Client: The target is a bacterial polyketide cyclase: MFTFERSIFINRPPQEVFDYMSDPGNDTDWRDSAVSSEWTSEGPPGVGSTLRSVDKLLGRKMESTSEITAWDPPHRYGQKAISGPVPFELTVKFEAKEKGTQLTMSGNAEPGGFFKIAEGLVRKQLERQFDADLNGLKLALEAG

The starting minibinder is: MSEKEKRLIYLYEQLKEAQEWKAWMEEMLELRKNGIEDEVVDKLDDEDMKIIKKMLKVAIKYIKKLKKEIKEVEAQ

Structure prediction before any mutation:
């Protein structure tokens, strides 16, 4: 198991950043690895809502499912893997700062099987992807 | 289902997944080496390819370990 934490400043209000990032319908616009992402539960988003995503890991498409563990707009949401190649839990915090948002994404991942043996390489690749994703999020939000 | 059978199912599932990743990584490296245009490999940068190369070595070693363990469990 390894932990991670990444932060970025986005020059948009927290409600705008939260609404954009927490909607899987937007994922392919800002996450380079995202192939598809959608709610699989019914009703408004909240704790217990579920989603299915297809992402690329080392170029290979991998399906995962996850569940919302916290839903406190515009301040915070959390998500944990139910299925997928690398089980994870994460929290995204949105703190008002100046006229924008200090976004912090943090959590842990627990690789299994082959990925456990290569945990350091998996960590390096995921951290590179997190950095790219957060920069993509900033670009998408600040352009609009 | 016996504990032996459960263990073998798990090991064969791990072997299948590791073999699929090995084949994937080998294909990505081969396409890059030969300069073949491909939608997937063209989006992988040099650092991605370095990670893939290292992870391929790990996958080969892991597959060998899994095959040995399967033989040991089957012999019980």
């Amino acid at each position: 198991m390894f932990t991670f934490e990444r932060s970025i400043f986005i020059n948009r209000p927290p409600q705008e950043v939260f609404d954009y990032m927490s909607d899987p319908g937007n994922d392919t616009d800002w996450r380079d690895s995202a192939v598809s992402s959608e709610w699989t539960s019914e009703g408004p988003p909240g704790v217990g809502s579920t989603l299915r995503s297809v992402d690329k890991l080392l170029g290979r498409k991998m399906e995962s499912t996850s569940e919302i563990t916290a839903w406190d707009p515009p301040h915070r949401y959390g998500q944990k893997a139910i299925s997928g190649p690398v089980p994870f839990e994460l929290t995204v915090k949105f703190e008002a700062k100046e006229k924008g948002t200090q976004l912090t994404m943090s959590g842990n991942a627990e690789p299994g099987g082959f990925f456990k043996i290569a945990e350091g390489l998996v960590r390096k690749q995921l951290e590179r992807q997190f950095d790219a994703d957060l920069n993509g999020l900033k670009l998408a939000l600040e352009a609009g | 289902m016996s504990e032996k059978e459960k263990r073998l199912i798990y090991l064969y599932e791990q072997l299948k997944e590791a073999q699929e990743w090995k084949a994937w990584m080998e294909e990505m490296l081969e396409l890059r080496k030969n300069g073949i245009e491909d939608e997937v490999v063209d989006k992988l940068d040099d650092e991605d390819m370095k990670i893939i190369k290292k992870m391929l070595k790990v996958a080969i070693k892991y597959i060998k370990k899994l095959k040995k363990e399967i033989k040991e469990v089957e012999a019980q």

Consultant: All structures and outcomes here come from computed predictions rather than measurements.

Client: What would you anticipate from W21→I + W24→D? Binder W21 touches target L57, L58, R60, M62, F114 and F115, while W24 lies against target G59 and R60 and hydrogen-bonds to the L58 backbone.

Consultant: Essentially no predicted change, so the starting design remains the parent, the one we build on. I21 keeps only target R60 and F114, but D24 forms a salt bridge with R60, which may compensate.

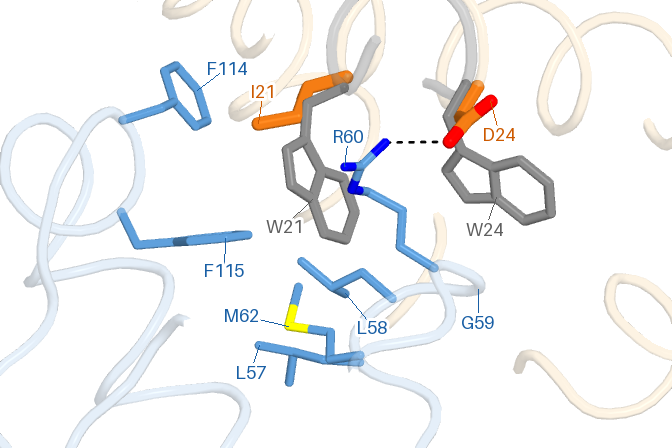
W21→I + W24→D near target R60 and F114, with old side chains gray, new ones orange and target residues blue. Each close-up shows one of several predicted models, with close polar atoms joined by dashes; a bond that most other predictions lack is treated as absent in the text.

Client: How does W21→L + D45→S compare? Besides changing that tryptophan, it replaces a loop aspartate paired with target R128.

Consultant: It probably falls far below the parent. L21 covers less surface and S45 hardly reaches target R128; either loss could be responsible.

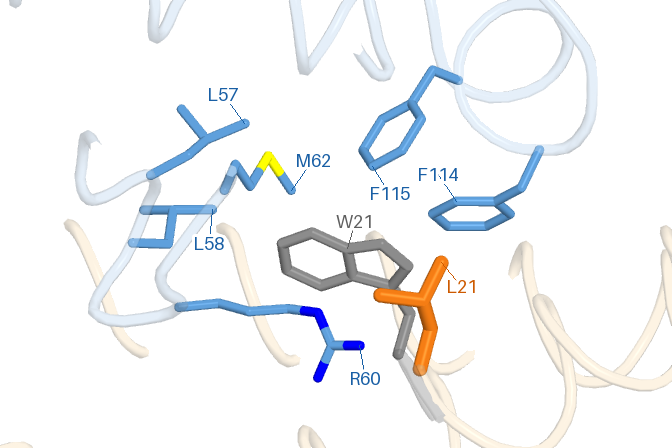
W21→L near target R60, F114 and F115.

Client: Would Q14→Y + E20→Y bind better or worse? In the first helix, Q14 grazes target G113 and E20 pairs with target R60.

Consultant: Far worse, by prediction. The mutant has no reliable placement, so contacts cannot explain why.

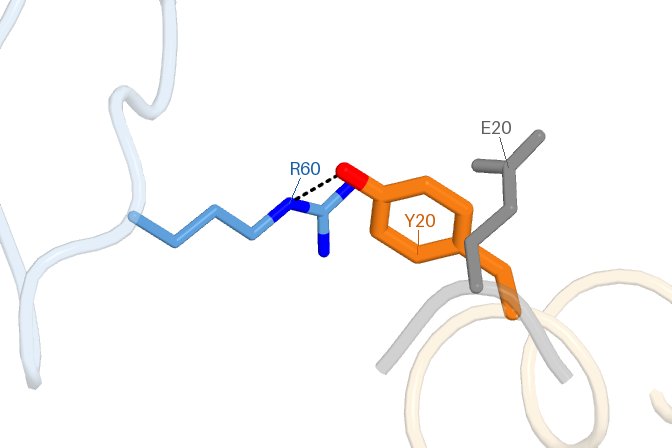
E20→Y near target R60.

Client: Does W21→L + K43→Q + D45→G improve binding? It revisits binder W21 and D45 and removes a positive charge near target K56.

Consultant: No, predicted binding drops sharply. The binding arrangement is uncertain, though this is the second poor mutant combining L21 with loss of D45.

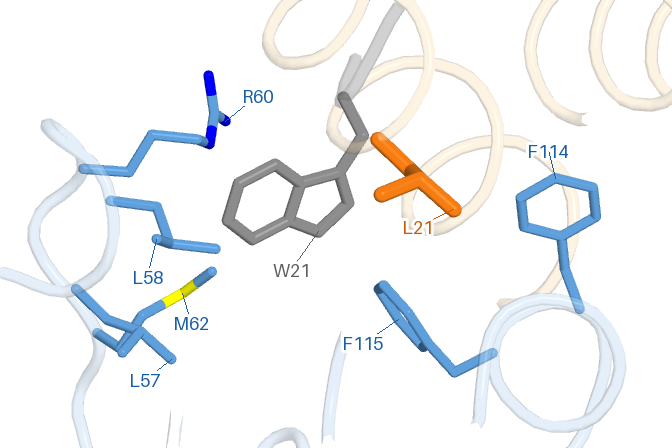
W21→L near target L57, M62 and F114.

Client: Which way does W24→Y move binding? The tryptophan hydrogen-bonds to the target's L58 backbone.

Consultant: Upward in the prediction, and this becomes the parent. Y24 bonds to the backbones of both target L58 and R60 while resting against R60. A smaller ring with a hydroxyl seems to suit this stretch of exposed backbone.

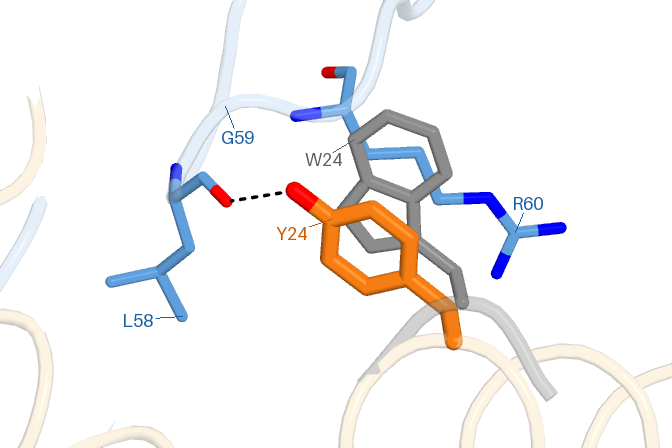
W24→Y near target L58, G59 and R60.

Client: What do you expect from V58→L? This second-helix valine touches target I117 and A118.

Consultant: A large predicted decline. Leucine keeps both partners, but binder E17 loses target F114 and binder L44 loses target L58. The extra bulk may shift the binder.

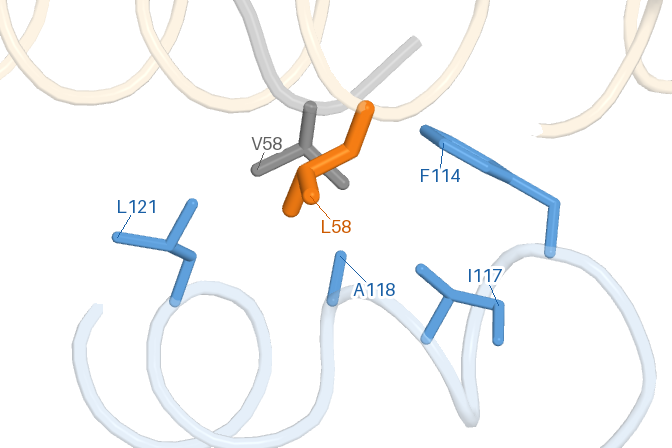
Binder V58→L near target I117 and A118.

Client: How does I51→V + I52→M + Y62→F fare? Both isoleucines touch target L58, I51 also meets target K124 and Q125, and Y62 touches target I117.

Consultant: It probably matches the parent, which stays. V51 keeps only target L58, and M52 scarcely reaches it. F62 adds target G113 and F114, perhaps balancing those losses.

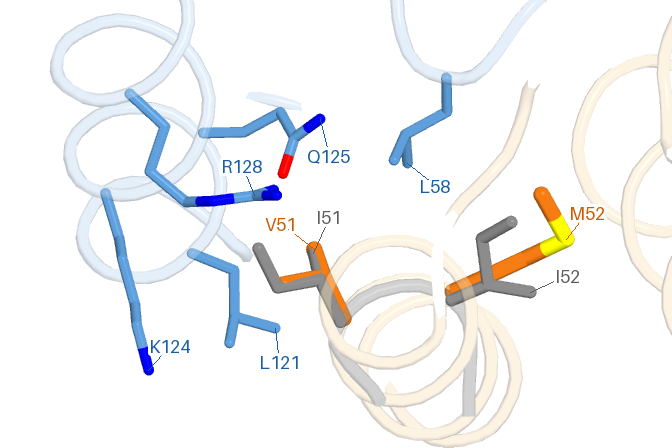
I51→V + I52→M near target L58, K124 and Q125.

Client: Is I52→Y + A59→F + Y62→L better or worse? The old residues touch target L58, F114 and I117, respectively.

Consultant: Far worse is the prediction. No dependable complex emerges; the added rings might crowd the contact face, but that is conjecture.

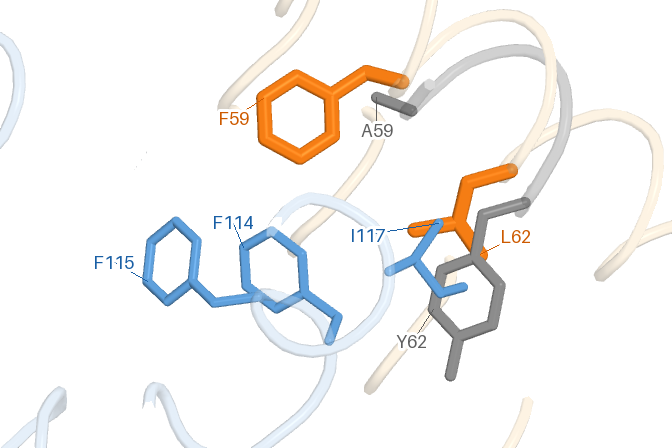
A59→F + Y62→L near target F114, F115 and I117.

Client: Does L44→R + D45→Y + I51→M help? L44 and I51 touch target L58, and D45 pairs with target R128.

Consultant: No, modelled binding declines. R44 gains a salt bridge to target D32 and a hydrogen bond to Q129, and M51 meets target L58, L121 and Q125. However, Y45 finds no stable partner and binder E47 loses its contacts, which may outweigh the gains.

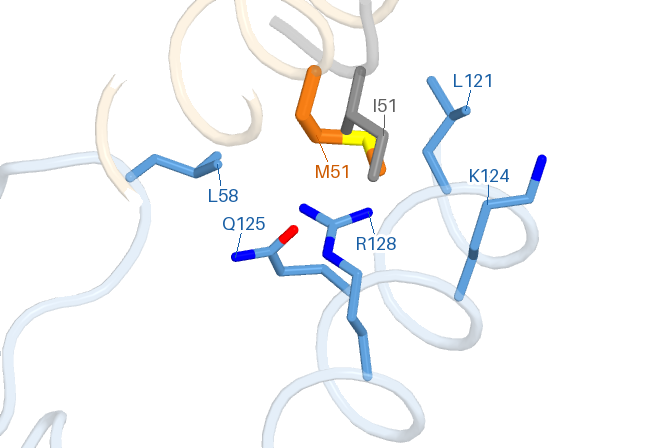
I51→M near target L58, L121 and Q125.

Client: Which direction for L44→A + A59→W? L44 rests on target L58, and A59 on target F114.

Consultant: Steeply downward, as computed. The placement is unreliable, but a bulky residue at binder position 59 again accompanies a decline, suggesting limited room.

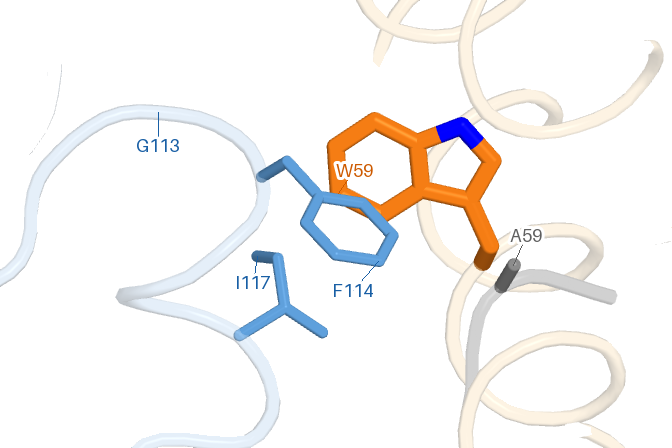
A59→W near target G113, F114 and I117.

Client: What would E20→D + Y24→F + A59→L do? E20 now only grazes target R60, Y24 bonds to the target backbone, and A59 meets target F114.

Consultant: Expect a large decline. F24 still lies against target R60 but, lacking the hydroxyl, loses both hydrogen bonds. D20 remains marginal and L59 still touches target F114. Both the lost bonds and the added bulk could contribute.

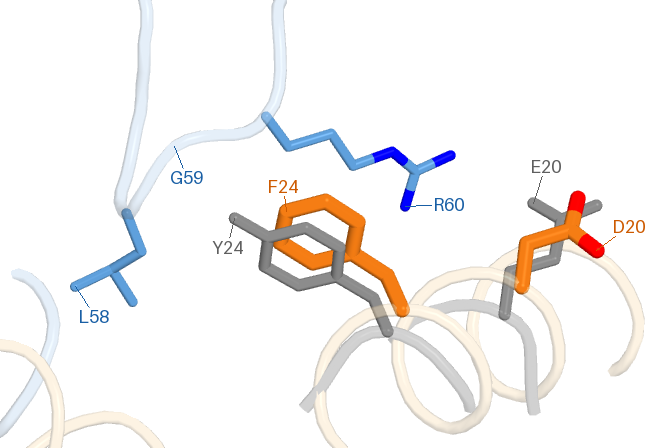
E20→D + Y24→F near target L58, G59 and R60.

Client: How does E17→Q + E47→V + D48→Q compare? E17 bonds to the target's F114 backbone, while E47 and D48 form salt bridges with target K124 and R128.

Consultant: It probably outperforms the parent, and replaces it. V47 rests on target R128, Q48 on target L58 and Q125, and Q17 has no steady partner. With two salt bridges gone, contacts do not readily explain the gain. Neutral side chains may cost less to withdraw from water.

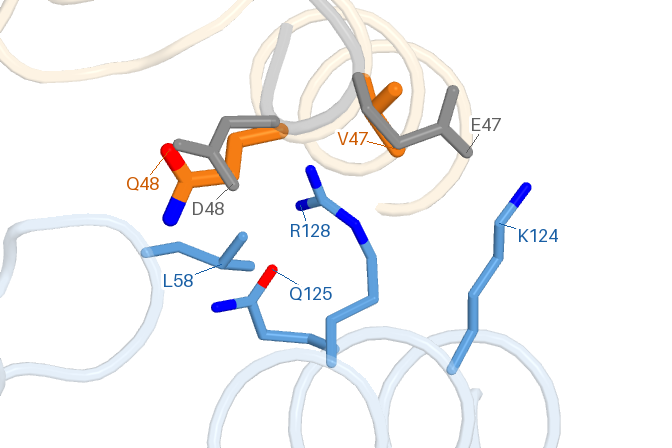
E47→V + D48→Q near target K124, Q125 and R128.

Client: Better or worse with L44→M + Y62→W? L44 touches target L58, and Y62 now spans target G113, F114 and I117.

Consultant: Neither; predicted binding is similar, so the parent stays. M44 keeps its partner, while W62 retains only target I117. Both positions seem to tolerate chemically similar replacements.

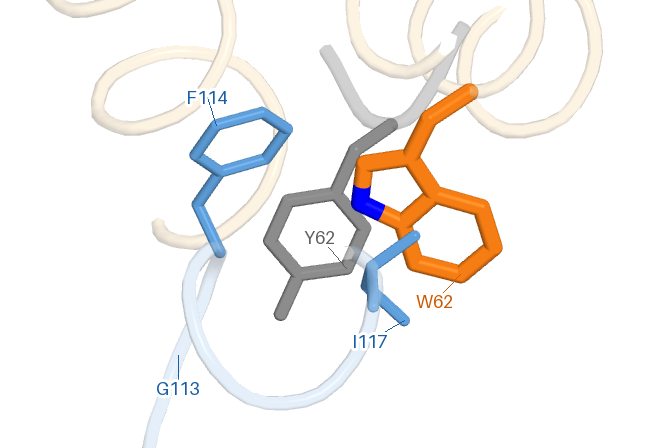
Y62→W near target G113, F114 and I117.

Client: Does Q14→N + V58→L improve binding? Q14 skims target G113 and F114, and V58 touches target F114, I117 and A118.

Consultant: Yes, predicted binding improves, making this the parent. N14 stays peripheral and the leucine touches only target A118, but binder Q17 gains a bond to the target's F114 backbone and I51 reaches target L121. Since V58→L alone fared badly earlier, its effect may depend on N14 or the intervening edits.

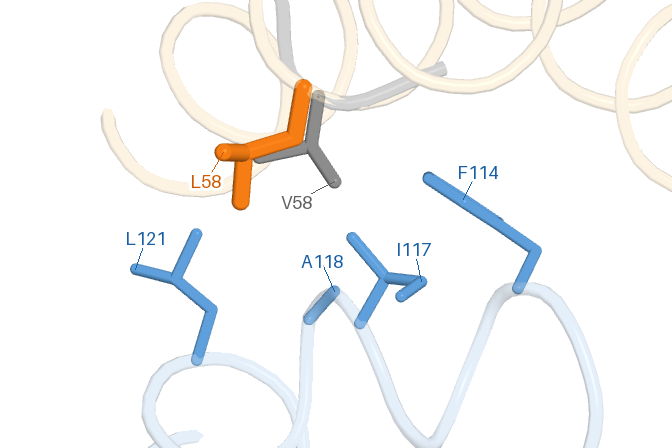
Binder V58→L near target F114, A118 and L121.

Client: Which way does Y24→Q go? The tyrosine bonds to the backbones of target L58 and R60.

Consultant: Sharply downward in the prediction. Q24 touches target R60 but makes neither bond. Polarity alone seems insufficient; the rigid ring probably holds the hydroxyl in place.

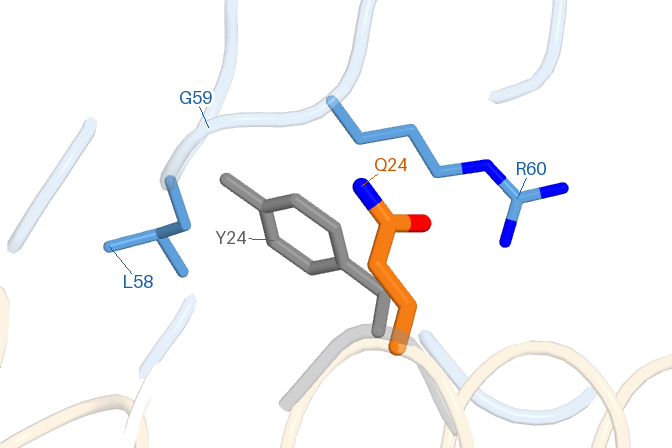
Y24→Q near target L58, G59 and R60.

Client: What do you anticipate from D45→K + Q48→R? D45 pairs with target R128, and Q48 touches target L58 and Q125.

Consultant: A large computed decline. K45 gives up the salt bridge and merely brushes target D32, while R48 sits against target R128, where the positive charges likely repel.

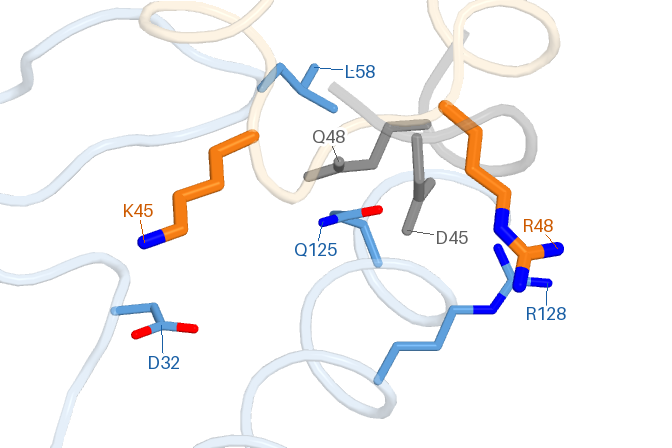
D45→K + Q48→R near target D32, Q125 and R128.

Client: How does Q17→K + E20→I + L44→K compare? The old residues engage the target's F114 backbone, R60 and L58, respectively.

Consultant: It probably underperforms by a wide margin. No trustworthy arrangement is found, though extra positive charge may be unwelcome on a surface rich in lysine and arginine.

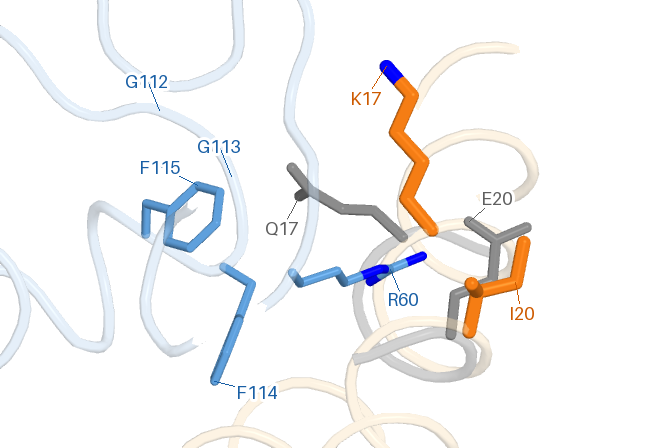
Q17→K + E20→I, overlaid on the parent's pose, near target R60 and F114.

Client: Is binding improved by V47→E + L58→M + Y62→L? V47 touches target R128, binder L58 meets target A118, and Y62 covers target G113, F114 and I117.

Consultant: No, it is predicted to fall greatly. E47 regains the salt bridge to target K124, M58 adds target L121, and L62 loses target G113. These contacts explain little, although the restored charge or the missing ring may matter.

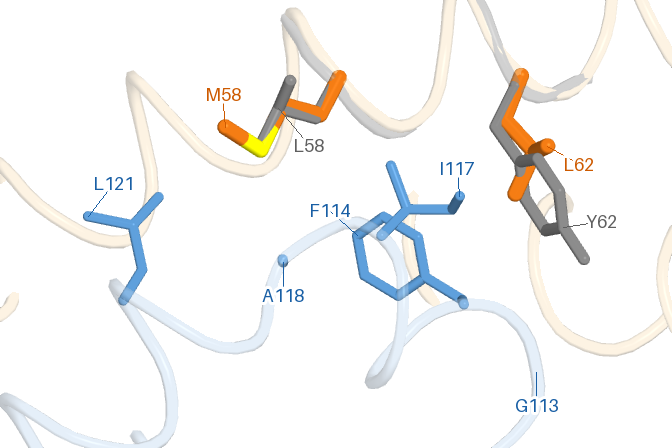
Binder L58→M + Y62→L near target F114, I117, A118 and L121.

Client: Which design is best overall?

Consultant: The one carrying Q14→N + E17→Q + W24→Y + E47→V + D48→Q + V58→L, predicted to bind far better than the start: MSEKEKRLIYLYENLKQAQEWKAYMEEMLELRKNGIEDEVVDKLDDVQMKIIKKMLKLAIKYIKKLKKEIKEVEAQ

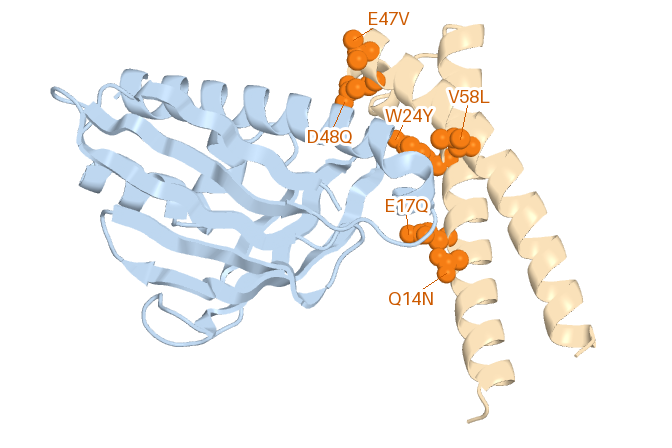
The final complex, with the target pale blue, the binder pale orange and changed side chains as orange spheres.

Client: What does this target want from a binder?

Consultant: The predictions favor a hydrophobic face, here binder W21, M25, L44, I51, I52 and M55, covering target L58, F114, F115 and L121. The clearest preference is tyrosine at binder position 24, bonding to the target backbone. Less certainly, since the edits came in groups, they favor keeping E20 and D45 opposite target R60 and R128, with neutral residues at binder positions 17, 47 and 48, alanine at 59 and an aromatic ring at 62. Leucine at binder position 58 depends on context. They argue against bulk at 59, trading Y24 for glutamine, and positive charge facing target R128.